Researcher: The target is a YgjP-like metallopeptidase domain-containing protein from Oscillatoriales: MTTSKSPTDYQITIAQIPVQVIRKSIKNLHIGVYPPEGRVRVAAPLHFTDDNIRLAIISRLSWIKKHQAKFAAQPRQSPR

The starting nanobody, numbered sequentially, is: QVQLVESGGGLAKPGGSLRLSCVATGTVHDLLLMGWYRQAPGKDRELVAEISKGGVTKYADSVKGRFTISRDDAKNAVYLQMSDLKSEDTAVYYCNIGDIGDDGYSFTVYNYWGQGTRVTVSS

This is the structural model for those sequences.
Amino acid sequence: MTTSKSPTDYQITIAQIPVQVIRKSIKNLHIGVYPPEGRVRVAAPLHFTDDNIRLAIISRLSWIKKHQAKFAAQPRQSPR
Amino acid sequence: QVQLVESGGGLAKPGGSLRLSCVATGTVHDLLLMGWYRQAPGKDRELVAEISKGGVTKYADSVKGRFTISRDDAKNAVYLQMSDLKSEDTAVYYCNIGDIGDDGYSFTVYNYWGQGTRVTVSS
Repeated sequence: MTTSKSPTDYQITIAQIPVQVIRKSIKNLHIGVYPPEGRVRVAAPLHFTDDNIRLAIISRLSWIKKHQAKFAAQPRQSPR
Repeated sequence: QVQLVESGGGLAKPGGSLRLSCVATGTVHDLLLMGWYRQAPGKDRELVAEISKGGVTKYADSVKGRFTISRDDAKNAVYLQMSDLKSEDTAVYYCNIGDIGDDGYSFTVYNYWGQGTRVTVSS
């Protein structure tokens, strides 16, 4: 990593997907796709790198895009 | 639950070689990431080498050309071949793996660490 340190709540782009990264004192990396717009969020242990997050996202890229497409297809007749 | 068994550390002379091994046992889903970190006395732990499921490797600059990481997915094992050892390679080496599994609408990379194996290179 070329930066001296990373902030604890930031966004990166992986395969043209915006990914929110929140670094925490946790053991495991958690990656989710969330309604309504299919936002990808990562809760990352402090030692995980952006490259590690990128590998995880890419390993499941088709699954992520499939779930994002499900959210995009839902009409906004009652956005709550 | 995954357990890591590390081996291959010890004493070496400058210019020598050692091969570290780490085997993951237990309920393994999908070993996305496998690698080695090291911590020298008085220093922070640092990445030495990492290998992904697809075979993509990453090395610390200080070990490029001297160390080679490899994995054997049939054995759930990762290896670090260390050649041309230097005194600055003296450290405790830790195996680290990321085992990725899904739980419906999310994925988790389960992170496991070995207990460490000591490498000493004395001139």

Modeller: All structures and binding effects here are predicted, not measured.

Researcher: The first design changes L to N at position 32, L to Y at 33 and F to Y at 107. The CDR1 leucines touch target N52, L55 and A56; F107 in CDR3 meets target I31, R60 and W63. Is binding diminished?

Modeller: Yes, greatly, in the prediction, so the start remains the parent sequence. No reliable pose emerges, though added polarity may suit these largely hydrophobic contacts poorly.

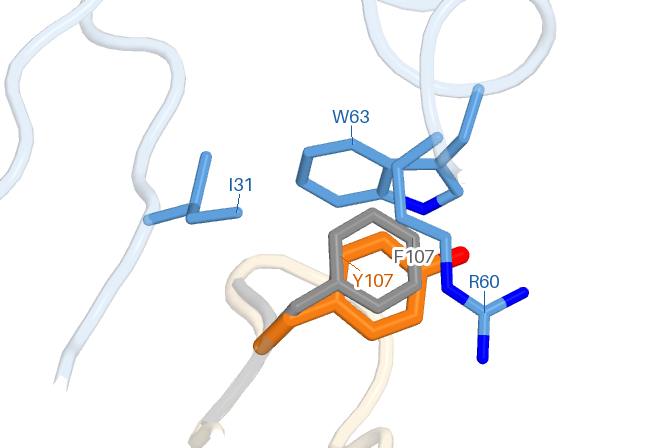
F to Y at position 107 beside I31, R60 and W63, with the old side chain gray, the new orange and target residues blue. Each close-up shows one of several predicted models, with close polar atoms joined by dashes; some don't hold up in repeat predictions, and the text doesn't count them.

Researcher: Next come D to L at position 30 and N to P at 111. D30 forms a salt bridge with target R60; N111 hydrogen-bonds to target N28 and H47. True or false: this outperforms the parent sequence.

Modeller: False; it is predicted to underperform badly and is dropped. Losing polar bonds might matter, but there is no dependable pose to check.

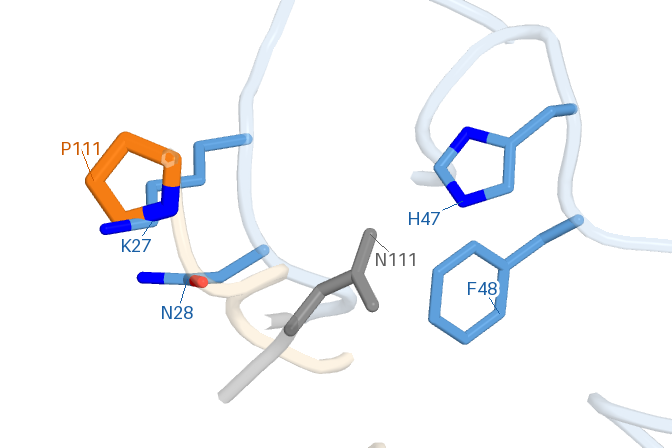
N to P at position 111, overlaid on the earlier pose, with target K27, N28, H47 and F48.

Researcher: L32 rests against target A56, and I100 against target R60. What's the verdict on L to M at position 32 with I to Q at 100?

Modeller: Unfavorable: much weaker predicted binding, so neither stays. The pose is too uncertain to explain why.

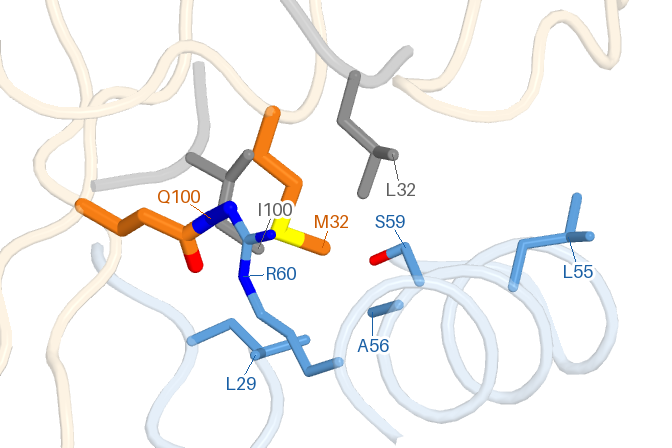
L to M at position 32 and I to Q at 100, near target A56, S59 and R60.

Researcher: In CDR3, G98 and D102 make no steady contact. With G to W at position 98 and D to Y at 102, is binding tightened or loosened?

Modeller: Tightened, by the look of the prediction, and this becomes the parent sequence. W98 covers target F48, N52 and L55, while Y102 lies against target R60 and W63, hydrogen-bonding to the arginine. The added aromatic packing probably outweighs losses such as binder E50's hydrogen bond to target N52.

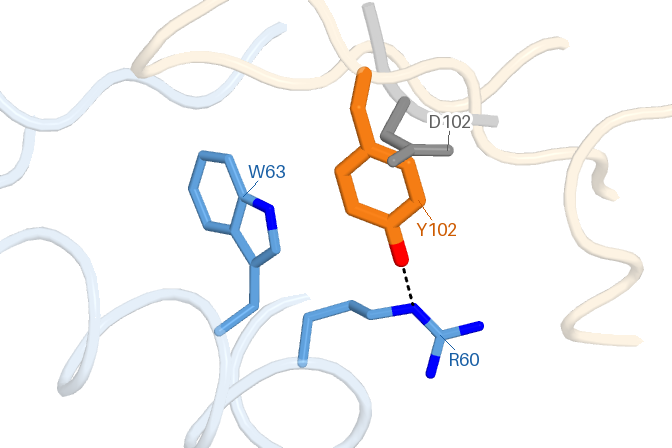
D to Y at position 102, with target R60 and W63.

Researcher: Were the binder to carry V to N at position 56, G to I at 101 and D to R at 103, all sites without steady contact, how would it fare?

Modeller: Likely better, the prediction says, and all three carry forward. None gains a lasting contact, so although binder L33 now settles against target L55, the benefit is largely unexplained.

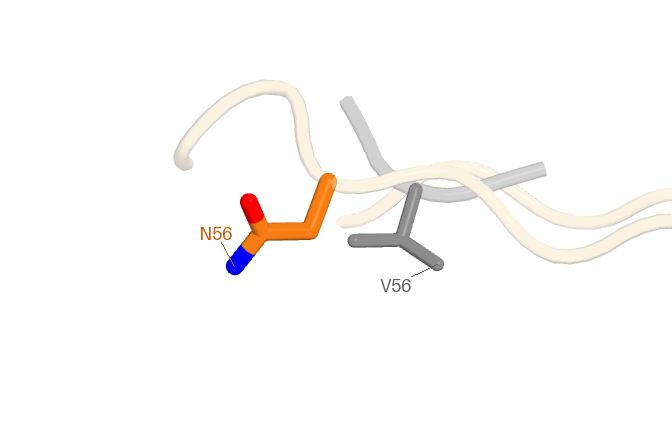
V to N at position 56, with no target residue close enough to draw.

Researcher: W98 touches target F48, N52, L55 and A56; Y102 engages target R60 and W63. Is binding gained or reduced with W to L at position 98 and Y to P at 102?

Modeller: Reduced, as modelled, so the parent sequence stands. L98 reaches only target F48 and N52, and P102 holds no contact. The smaller side chains probably cover too little surface.

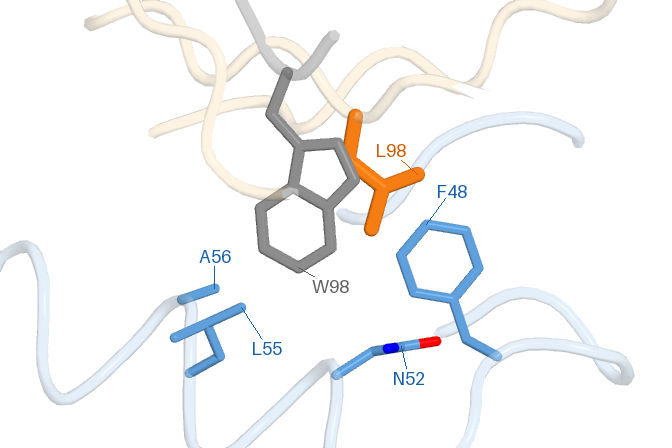
W to L at position 98, with target F48, N52, L55 and A56.

Researcher: Take L to P at position 33, G to P at 104 and Y to F at 105. L33 touches target L55, G104 grazes target W63 and H67, and Y105 lies along target H67, K70 and F71. Is binding diminished?

Modeller: Yes, predicted binding falls sharply, and none is kept. Positions 33 and 105 retain their contacts, and P104's backbone hydrogen-bonds to target H67. Contacts don't explain the fall; the prolines may strain the binder's backbone.

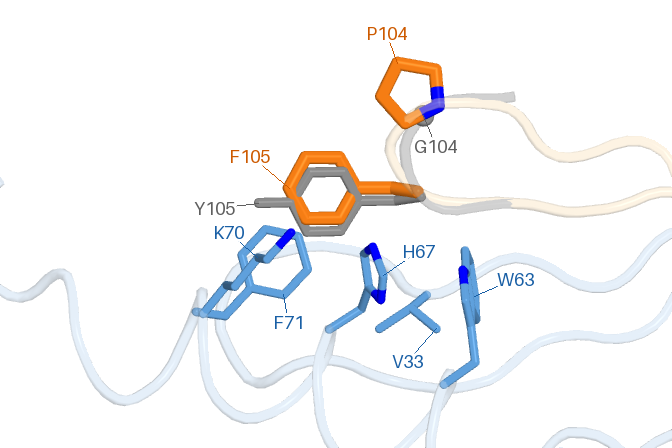
Y to F at position 105 and G to P at 104, near target W63, H67, K70 and F71.

Researcher: L32 now touches target S59, and L33 target L55. True or false: L to M at position 32 with L to Q at 33 outperforms the parent sequence.

Modeller: False; it is expected to underperform and is set aside. M32 spans target A56, S59 and R60, and Q33 still meets target L55. Possibly a polar amide makes a poor partner for that leucine.

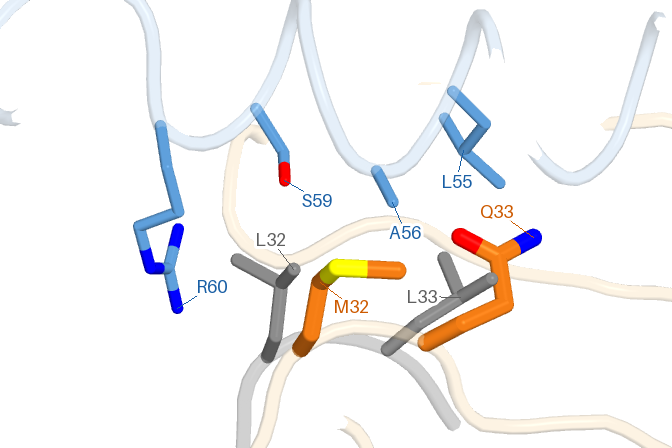
L to M at position 32 and L to Q at 33, with target L55, A56, S59 and R60.

Researcher: What's the verdict on L to F at position 32 and I to W at 100, where the old residues touch target S59 and R60 respectively?

Modeller: Unfavorable: far weaker computed binding, so both are discarded. No trustworthy pose results; the rings may be too bulky beside this target helix.

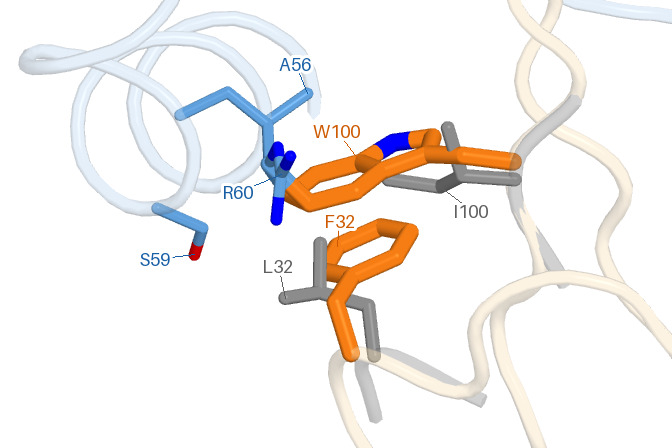
I to W at position 100 and L to F at 32, with target A56, S59 and R60.

Researcher: Y105 contacts target H67, K70 and F71 and pairs backbones with target V33; N111 only brushes target N28 and F48. Do Y to M at position 105 and N to P at 111 tighten or loosen binding?

Modeller: They tighten it, as modelled, giving a new parent sequence. M105 preserves those contacts, while P111 nestles against target N28 and F48, perhaps also stiffening the loop. The same proline appeared in the second design, so its company seems to matter.

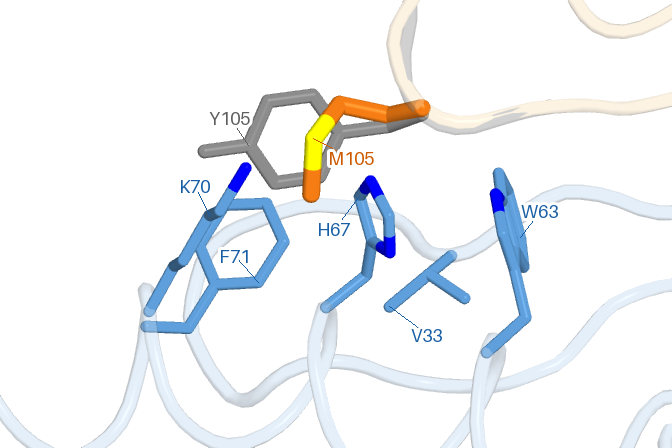
Y to M at position 105, with target V33, H67, K70 and F71.

Researcher: G54 in CDR2 has no steady contact, and M105 has those just described. How would G to S at position 54 with M to Y at 105 fare?

Modeller: Predicted on par with the parent sequence, which stays. S54 adds no contact and Y105 matches methionine's, hinting that P111 drove the previous gain.

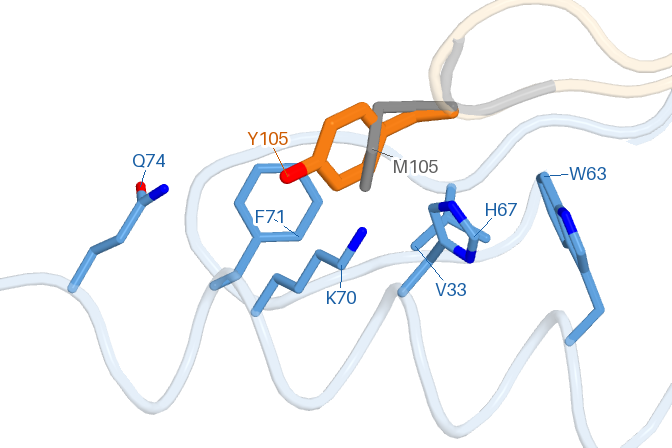
M to Y at position 105, with target H67, K70, F71 and Q74.

Researcher: Consider D to L at position 30, S to T at 52, I to L at 100 and M to Y at 105. D30 and S52 now lack steady contacts, I100 touches target R60, and M105 target H67, K70 and F71. Is binding gained or reduced?

Modeller: Gained, by prediction, and all four enter the parent sequence. L30 grazes target R60, T52 grazes target L55, and the other two keep their partners. Small packing improvements may add up, but no mutation can be singled out.

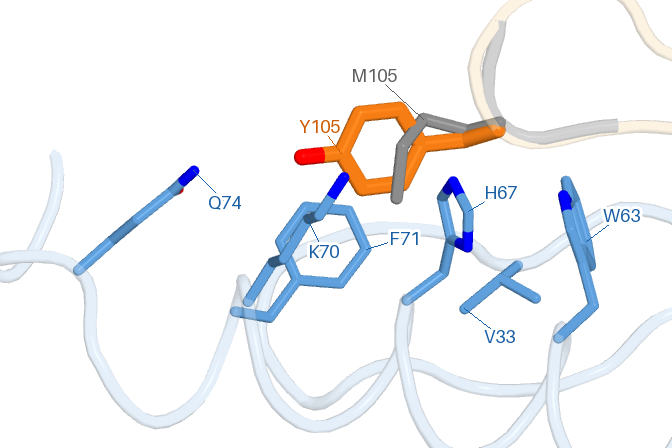
M to Y at position 105, with target V33, H67, K70 and F71.

Researcher: Now L to R at position 33, L to N at 100, S to R at 106 and P to A at 111. The leucines touch target L55 and R60, S106 skims target H30, I31, G32 and W63, and P111 meets target N28 and F48. Is binding diminished?

Modeller: Yes, severely in the prediction, so the parent sequence holds. With no credible pose, I can only suggest that the arginines crowd the interface or bury charge.

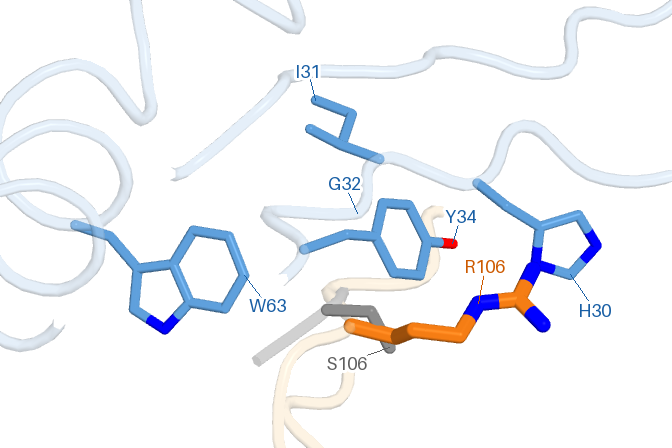
S to R at position 106, with target H30, I31, G32, Y34 and W63.

Researcher: Take L to E at position 30, T to I at 52, Y to K at 105 and T to K at 108. L30 and T52 brush target R60 and L55, Y105 lies along target H67, K70 and F71, and T108 hydrogen-bonds to target H30. True or false: this outperforms the parent sequence.

Modeller: False; it is predicted to bind far worse and is dropped. I52 only grazes target I58, while E30 and both lysines lack steady contacts. Losing the interactions at 105 and 108, including the backbone bond to target V33, probably hurts.

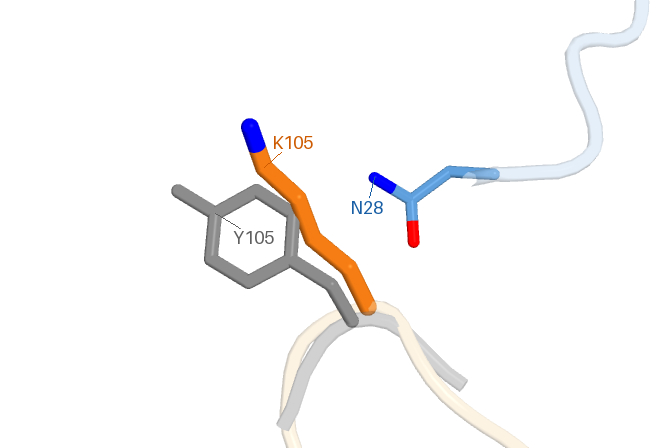
Y to K at position 105, with the old binder overlaid on the new pose and target N28 drawn.

Researcher: Y102 engages target R60 and W63, V109 pairs with target L29, and Y110 touches target N28. What's the verdict on Y to R at position 102, V to A at 109 and Y to N at 110?

Modeller: Unfavorable: much weaker modelled binding, so none stays. A109 keeps its pairing and N110 hydrogen-bonds to target N28, but R102 retains only target W63, and binder W98 loses target N52 and L55. Repulsion between R102 and target R60 may contribute.

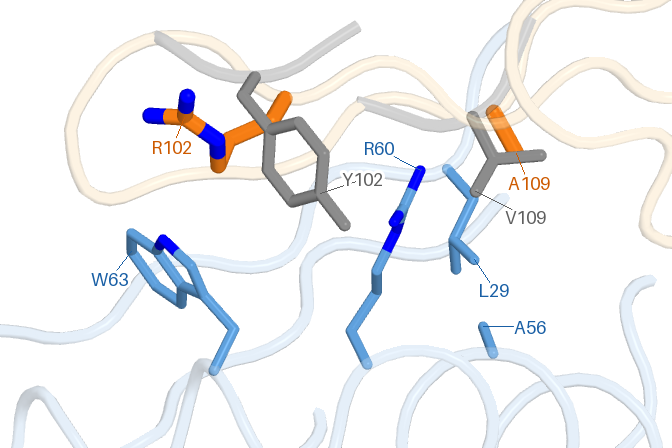
V to A at position 109 and Y to R at 102, with target L29, A56, R60 and W63.

Researcher: Consider H to Y at position 29, W to F at 98, Y to D at 102 and P to N at 111. H29 has no steady contact; W98 covers target F48, N52 and L55, Y102 target R60 and W63, and P111 target N28 and F48. Is binding tightened or loosened?

Modeller: Greatly loosened, by the look of the prediction, so the parent sequence remains. Y29 adds no contact, F98 reaches only target F48, and N111 contacts target H47 and F48. D102 forms a salt bridge with target R60, which apparently cannot offset the lost packing.

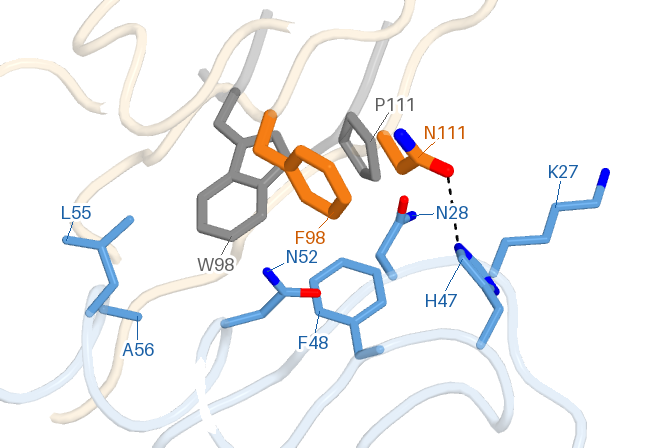
P to N at position 111 and W to F at 98, near target N28, H47, F48, N52 and L55.

Researcher: Which design is best overall?

Modeller: The twelfth, predicted to bind far better than the start: QVQLVESGGGLAKPGGSLRLSCVATGTVHLLLLMGWYRQAPGKDRELVAEITKGGNTKYADSVKGRFTISRDDAKNAVYLQMSDLKSEDTAVYYCNIWDLIYRGYSFTVYPYWGQGTRVTVSS

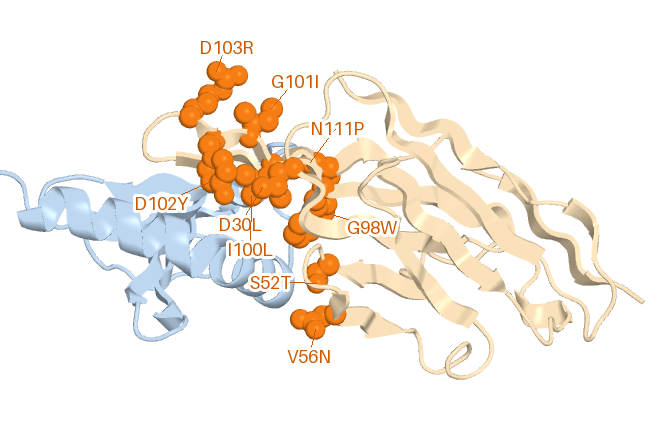
The final complex, target pale blue and binder pale orange, with side chains that differ from the start as orange spheres.

Researcher: What does this target want from a binder?

Modeller: The predictions favor a CDR3 whose backbone at 105, 107 and 109 pairs with the target strand at V33, I31 and L29, while T108 hydrogen-bonds to target H30. They favor large aromatics: W98 over target F48, N52 and L55, and Y102 and F107 against target R60 and W63. Tyrosine or methionine suits 105, proline suits 111, and medium aliphatic side chains suit 32, 33 and 100, along the target helix.

They disfavor polar or bulky replacements at those three positions, smaller residues at 98, charge at 102, lysines at 105 and 108, and prolines at 33, 102 and 104. Because the mutations came in groups, each single-position preference remains an inference.